Student: The target is bacterial dTDP-4-dehydrorhamnose 3,5-epimerase: MQFKELGIAGAFIIEPNLFSDERGIFRRHYCSEEYAKHGINTGVMQGNVSENPHVHTLRGFHYQNAPHAEGKTISCITGSIYDIVVDLRSDSDTYLKWESVILDTDNRNQLYVPPGCANAFLTTEKKTIIHYYMSELYAPNSYQGFSYKDPEFNFIWPSAVEHISKKDENLPYYFDSLRFIKNT

The starting minibinder is: EMSASEFMRLAQAAQNRMRQRARQARRRGGGGSSSRRRRIRQLQQQAQRQVQRLLRRYRASRRRRR

Predicted structure:
């Protein structure tokens, strides 16, 4: 695997090595030894699949707060997504910066999102299937999100959002969400 | 003939130009906060249109390879 760090500290594009023969292509999907060499948490506590029948489906932004902040390794199994990662770590040199990547069946790349970062994706093909590992269990009391439209970040999305859950559509702006947490 | 790496490089360049121009608009400070927000939103929309065009080119290249 080849690891290319993004402009967000500790976030990576992970390019697979491909092995081809008459039966097709094999690629390693996860390797704890290679991940550990790059400071990636090698614990896998959950594996999740999202199946997205419609193009221009948005999911996010989502993250979990400490003590259940998770690292995610995100793969596009079929179709295509445009994913944005946001650094929410207040002690990071890249705090509040964001970067975008494309994951699809042609590039076969994975995205590592470190603990303390949020991500969202927009599907750019129909019938898109995303798999991801998490280094923490789903923890509903730590689970947080904010709007894909948050004007604090000036996100660049390559298409209009056509499909979104009520929950994600109604997420607050990031700094507004922090006021609710602190007042409880 | 656009690769995923080339798409991401060009998209990042558009995003970086938008960020630079937004920083300059904040430093000039001659308008009110709503005027600065409108200027930055215009820069964001310009970058979005550019990234949309890049994505269409990339998707077209993917279809031709299939």
């Amino acid at each position: 695997m080849q690891f290319k760090e993004l402009g967000i500290a500790g976030a990576f594009i992970i390019e697979p090595n491909l092995f081809s023969d008459e039966r097709g292509i094999f690629r390693r999907h996860y390797c704890s030894e290679e991940y550990a060499k790059h400071g990636i948490n090698t614990g896998v506590m959950q594996g999740n699949v999202s199946e997205n029948p419609h193009v221009h489906t948005l999911r996010g932004f989502h993250y979990q707060n400490a003590p259940h902040a998770e690292g995610k390794t995100i793969s596009c199994i079929t179709g295509s997504i445009y994913d944005i990662v946001v650094d929410l770590r207040s002690d990071s040199d890249t705090y509040l910066k964001w970067e975008s990547v494309i994951l699809d069946t042609d590039n076969r790349n994975q995205l590592y999102v470190p603990p303390g970062c949020a991500n969202a994706f927009l599907t750019t093909e129909k019938k898109t299937i995303i798999h991801y590992y998490m280094s923490e269990l789903y923890a509903p009391n730590s689970y947080q999100g904010f709007s894909y439209k948050d004007p604090e970040f000036n996100f660049i999305w390559p298409s209009a959002v056509e499909h979104i859950s009520k929950k994600d559509e109604n997420l607050p702006y990031y700094f507004d969400s922090l006021r609710f947490i602190k007042n409880t | 003939e656009m690769s995923a790496s080339e798409f991401m490089r060009l998209a990042q360049a558009a995003q970086n130009r938008m960020r630079q121009r937004a920083r300059q608009a904040r430093r000039r400070g001659g308008g009110g906060s709503s005027s600065r927000r409108r200027r930055i939103r215009q820069l964001q929309q310009q970058a979005q249109r550019q990234v949309q065009r890049l994505l269409r080119r990339y998707r077209a290249s993917r279809r031709r390879r299939r």

How does it sit?

Tutor: Two helices lie against the target's strands and loops. Binder F7 and Y58 meet target I102, binder M18, A47 and V51 gather around target I156, and binder R62 forms salt bridges with target D104, D106 and E125. All structures and binding effects here are predicted, not measured. Edited residues are always the binder's, and their partners the target's.

Student: What does M8R/Q15K/Q52F/Y58Q do?

Tutor: M8 touches V101, Q15 hydrogen-bonds to Y82 and S100, Q52 meets P158, and Y58 contacts I102 and D104. Predicted affinity falls sharply. No reliable pose emerges, perhaps because both helices lose nonpolar packing.

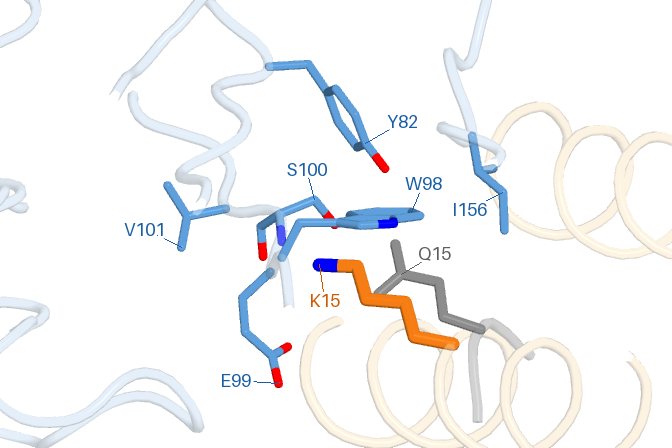
Q15K overlaid on the earlier pose near target Y82 and S100, with the old side chain gray, the new orange and target residues blue. Each close-up shows one of several predicted models, with close polar atoms joined by dashes; a bond that most other predictions lack is treated as absent in the text.

Student: And Q15R/R19Q/I40K/R66T?

Tutor: Q15 bonds to Y82 and S100, R19 to W98's backbone, and R66 to T105 and D106, while I40 grazes N154. Predicted affinity rises, making this design the incumbent, the base for further edits. R15 takes over the W98 bond and pairs with target E99, which binder Q12 also reaches. That may explain the gain, since Q19, K40 and T66 make only glancing contact.

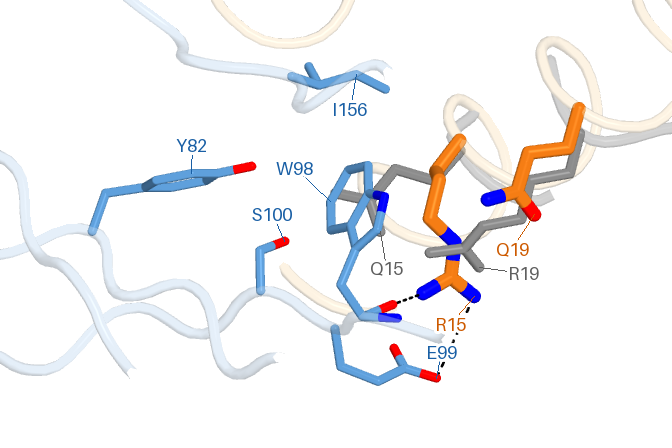
Q15R/R19Q near target W98 and E99.

Student: What about F7W/M8H/M18I/Q48E?

Tutor: F7 rests on Y82 and I102, M8 on V101, and M18 on N154 and I156. Q48 bonds to W157's backbone. The modelled interaction gets much weaker, with no dependable pose. Tryptophan may crowd its site, though no edit is isolated.

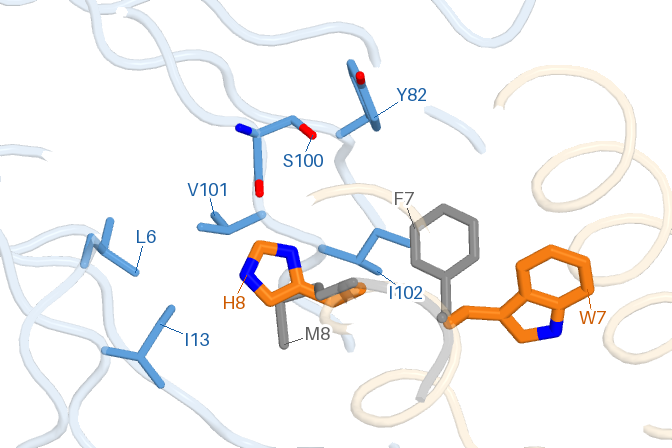
F7W/M8H near target Y82, V101 and I102.

Student: Q12L/Q44N/A47S/R62E?

Tutor: Q12 bonds to E99, Q44 to N154 and F155, A47 touches I156, and R62 holds the acidic patch. This is predicted to be very harmful. The placement is uncertain, but the target's carboxylates would probably repel glutamate.

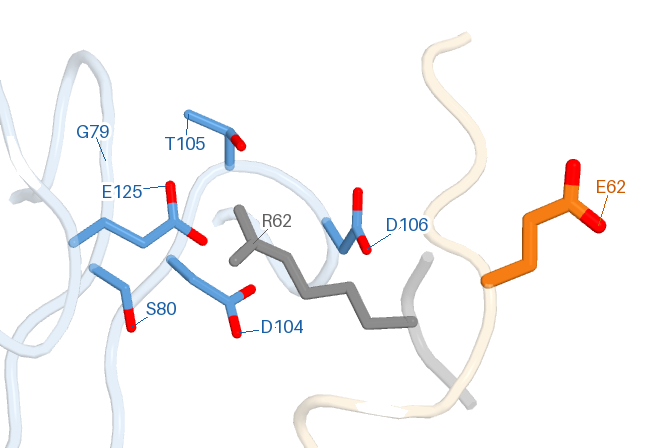
R62E overlaid on the earlier pose near target D104, D106 and E125.

Student: How does A22L/R59Q fare?

Tutor: A22 has no steady partner, and R59 bonds to T124's backbone. Predicted affinity increases, and this becomes the incumbent. L22 now lies against N154, while Q59 hydrogen-bonds to T124. Leucine's longer reach plausibly extends the interface, though either edit could contribute.

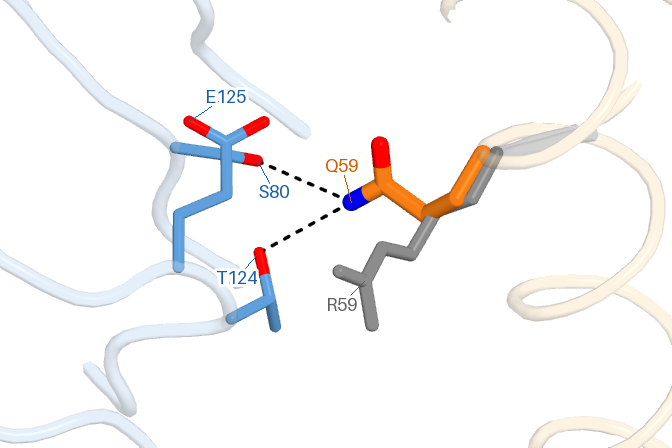
R59Q near target T124.

Student: M8Y/R62K?

Tutor: M8 covers V101 and I102, and R62 bridges the acidic patch. The pair is predicted to be harmless, and the incumbent stays. Y8 touches L6 and V101 and bonds to E99. K62 keeps the D104 and E125 salt bridges, suggesting that positive charge does much of the work.

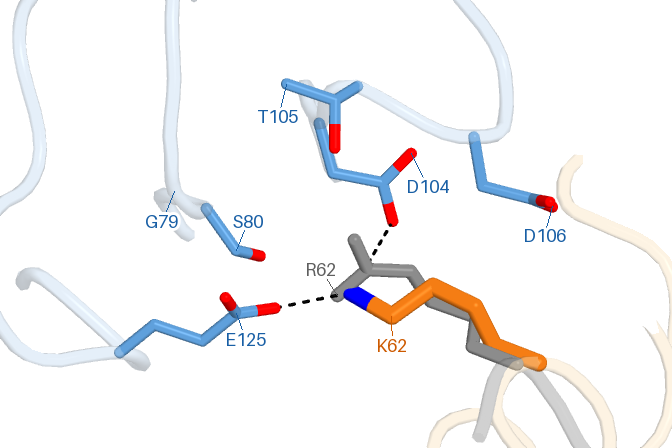
R62K near target D104, D106 and E125.

Student: What happens with M8F/K40R/L55Q/R62H?

Tutor: M8 and R62 sit as before, K40 skims P151 and N154, and L55 rests on T124 and P158. Predicted affinity decreases steeply, and no convincing pose remains. Mostly neutral histidine and polar glutamine may sacrifice salt bridges and packing, respectively.

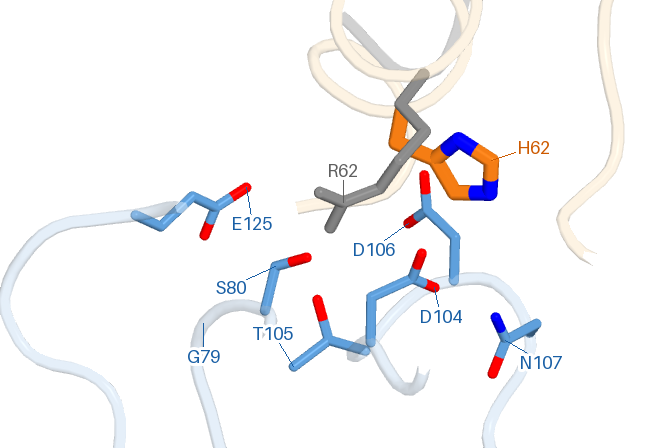
R62H overlaid on the earlier pose near target D104, D106 and E125.

Student: And M8Y/M18T/R62K/T66R?

Tutor: Besides the M8 and R62 contacts, this involves M18, against N154 and I156, and T66, brushing D106. The modelled interaction gets weaker. Y8 and K62 behave much as before, but T18 hardly reaches I156 and R66 only skims T105 and E125. Since M8Y/R62K is tolerated, lost M18 packing is the likely cost.

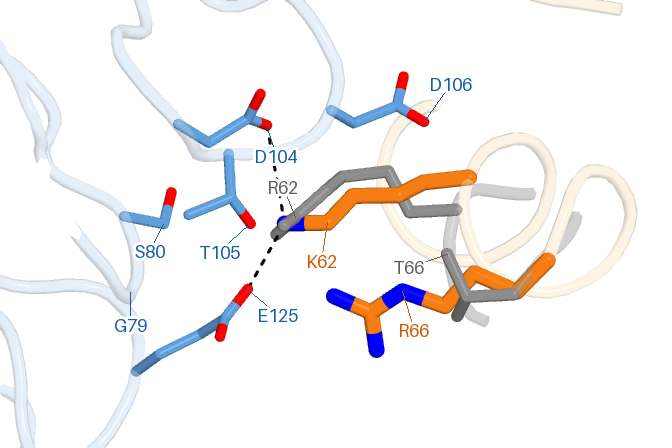
R62K/T66R near target T105, D106 and E125.

Student: F7S/Q44S/L55W/R65K?

Tutor: F7 contacts Y82 and I102, Q44 meets N154 and F155, L55 touches T124 and P158, and R65 grazes D106. Predicted affinity falls a long way, leaving the pose unresolved. The serines may be too short and the tryptophan too bulky.

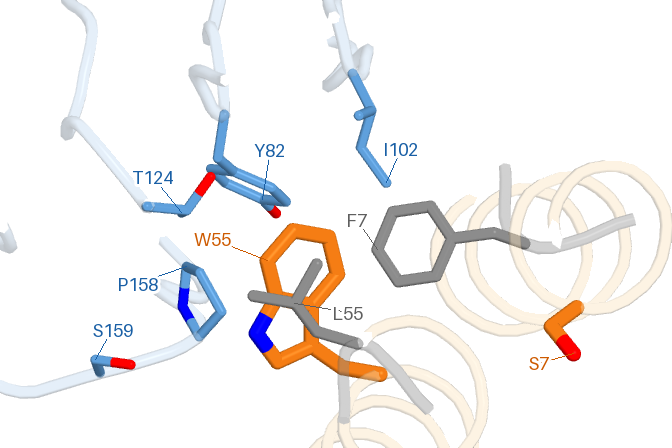
F7S/L55W near target Y82, I102 and P158.

Student: What about Q12N/A14G/V51L/Y58T?

Tutor: Q12 bonds to E99, A14 brushes I156, V51 presses against it, and Y58 covers I102 and D104. The set is predicted to be strongly harmful. No trustworthy pose shows why, but losing the aromatic ring and loosening a helix with glycine are plausible causes.

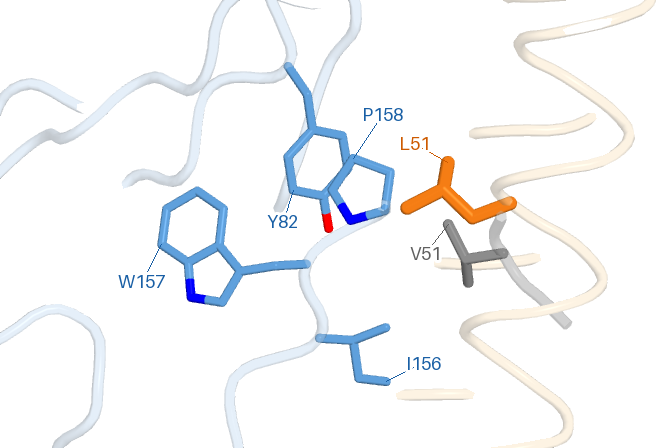
V51L near target Y82 and I156.

Student: Q52T/R62K?

Tutor: Q52 leans on P158, and R62 on the acidic patch. Predicted affinity holds steady, so the incumbent remains. T52 hydrogen-bonds to P158's backbone, and lysine again seems an adequate partner for D104 and E125.

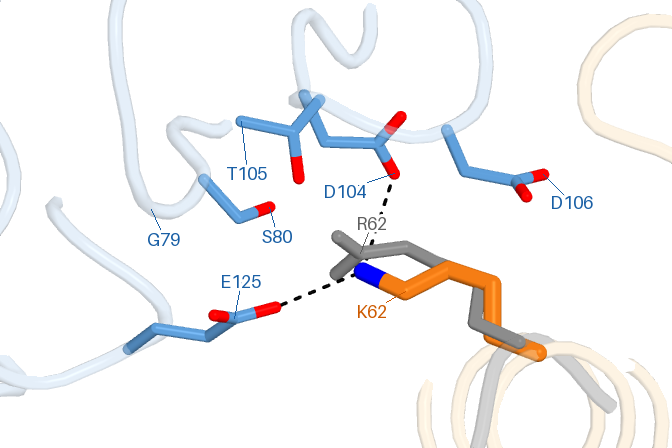
R62K near target D104 and E125.

Student: How about A47L/R62L?

Tutor: A47 sits against I156, and R62 supplies its salt bridges. The modelled interaction gets far weaker. The binder shifts, leaving L47 grazing G7 and L62 grazing P158. Leucine cannot pair with acids, and may also overfill alanine's space.

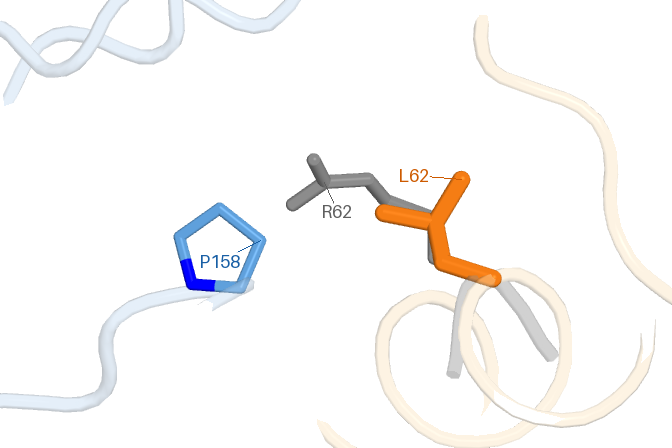
R62L near target P158, with the old binder overlaid on the new pose.

Student: M8Y/R15K/S34R/S35E?

Tutor: M8 covers V101 and I102, R15 contacts W98 and I156, and neither serine has a steady partner. This is predicted to be harmless, without displacing the incumbent. Y8 again reaches L6 and E99, and R34 and E35 stay clear. K15 keeps arginine's packing and backbone bond, probably because it is also a long hydrogen-bond donor.

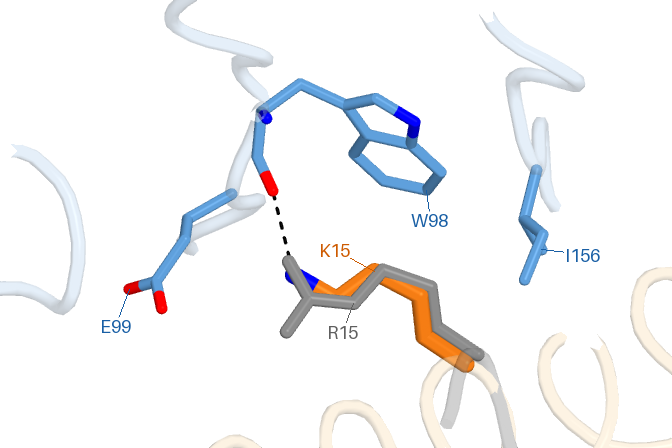
R15K near target W98, E99 and I156.

Student: And M18T/Q19I/Q48I/R62N?

Tutor: M18 and Q48 flank I156, Q48 also bonds to W157, Q19 brushes W98, and R62 bridges the acids. Predicted affinity decreases greatly. T18 and I48 scarcely touch the target, I19 has no steady contact, and N62 meets D106 without salt bridges. The losses in both regions probably add up.

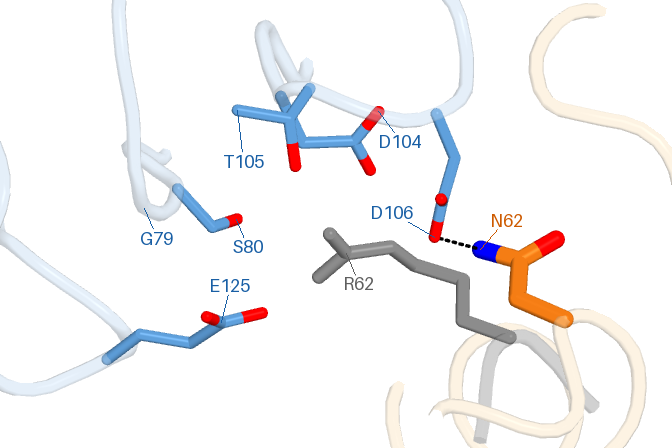
R62N near target D104, D106 and E125.

Student: V51L/Q52T?

Tutor: V51 touches I156, and Q52 touches P158. The modelled interaction is essentially unchanged, and the incumbent stands. L51 adds Y82, W157 and P158, and T52 bonds to P158's backbone, but binder R15 leaves target I156, perhaps offsetting those gains.

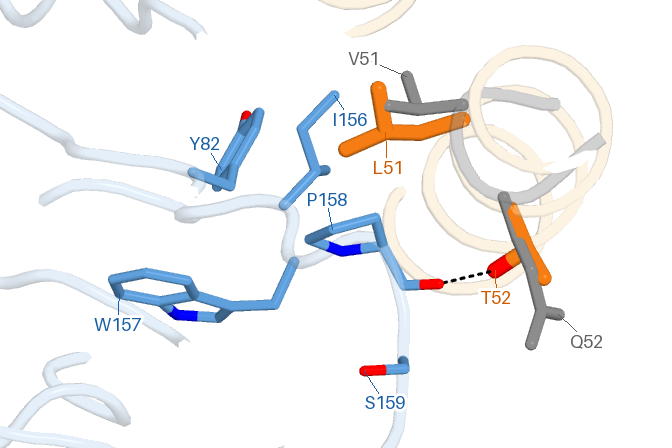
V51L/Q52T near target Y82, I156 and P158.

Student: What does A11S/Q59L do?

Tutor: A11 lightly touches S100, and Q59 bonds to T124. Predicted affinity falls sharply. S11 has no steady partner, and L59 only brushes T124. The lost hydrogen bond may matter, but the contacts hardly explain so large a drop.

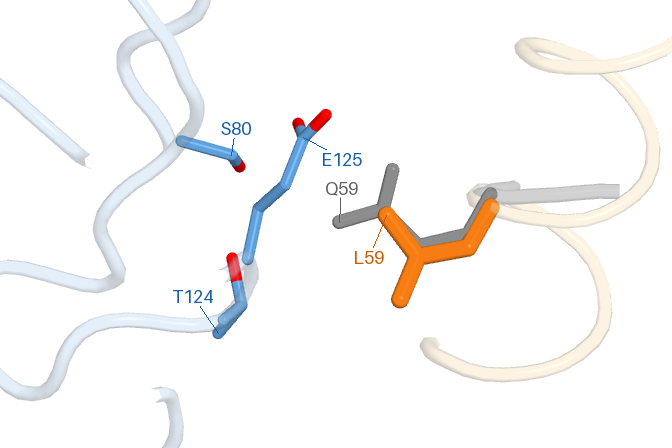
Q59L near target T124.

Student: And S5K/A11Y?

Tutor: S5 has no steady partner, and A11 skims S100. This is predicted to be very harmful. K5 stays clear, while Y11 packs against and bonds to Y82 and S100. However, binder F7, Q12 and M18 lose target Y82, E99 and N154, respectively, suggesting that the ring disrupts its neighbours.

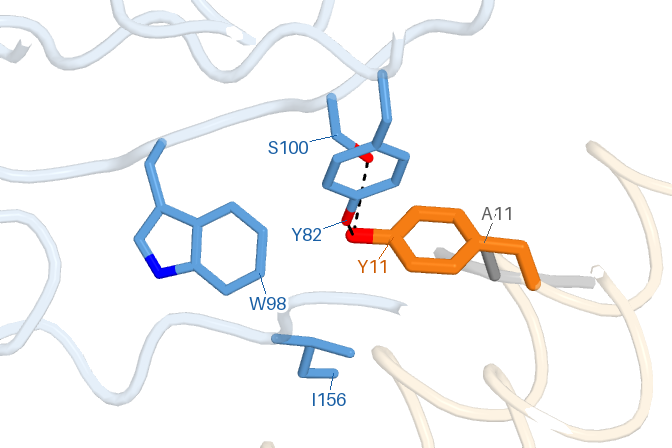
A11Y near target Y82 and S100.

Student: Which design is best overall?

Tutor: The one carrying Q15R/R19Q/A22L/I40K/R59Q/R66T, with a confidently modelled interface and predicted affinity far above the start: EMSASEFMRLAQAARNRMQQRLRQARRRGGGGSSSRRRRKRQLQQQAQRQVQRLLRRYQASRRRRT

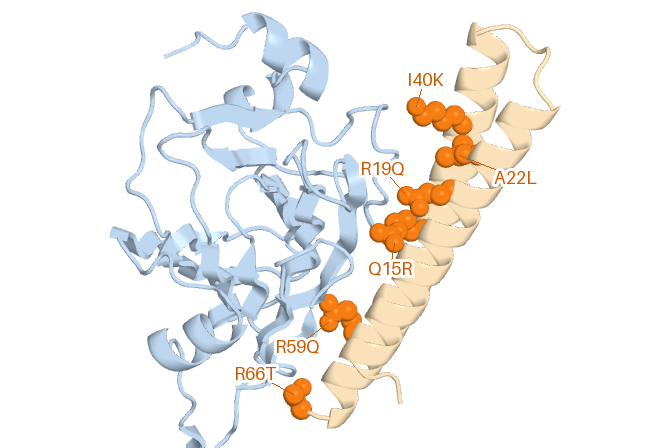
The final complex, with the target pale blue, the binder pale orange and changed side chains as orange spheres.

Student: What does this target want from a binder?

Tutor: The predictions favor a long positive side chain at binder position 62, facing target D104, D106 and E125. Around target I156 and N154, they favor nonpolar packing from binder M18, L22, a small A47, and valine or leucine at 51, with Q44 and Q48 bonding to the target's backbone. They also favor arginine or lysine at 15 beside target W98, aromatic F7 and Y58 against target I102, and L55 and a hydrogen-bonding residue at 59 by target T124.

They argue against removing the charge at binder position 62, shortening M18 or putting a large ring at 11, where new contacts come at the expense of existing ones. Because the edits come in groups, each of these preferences remains an inference.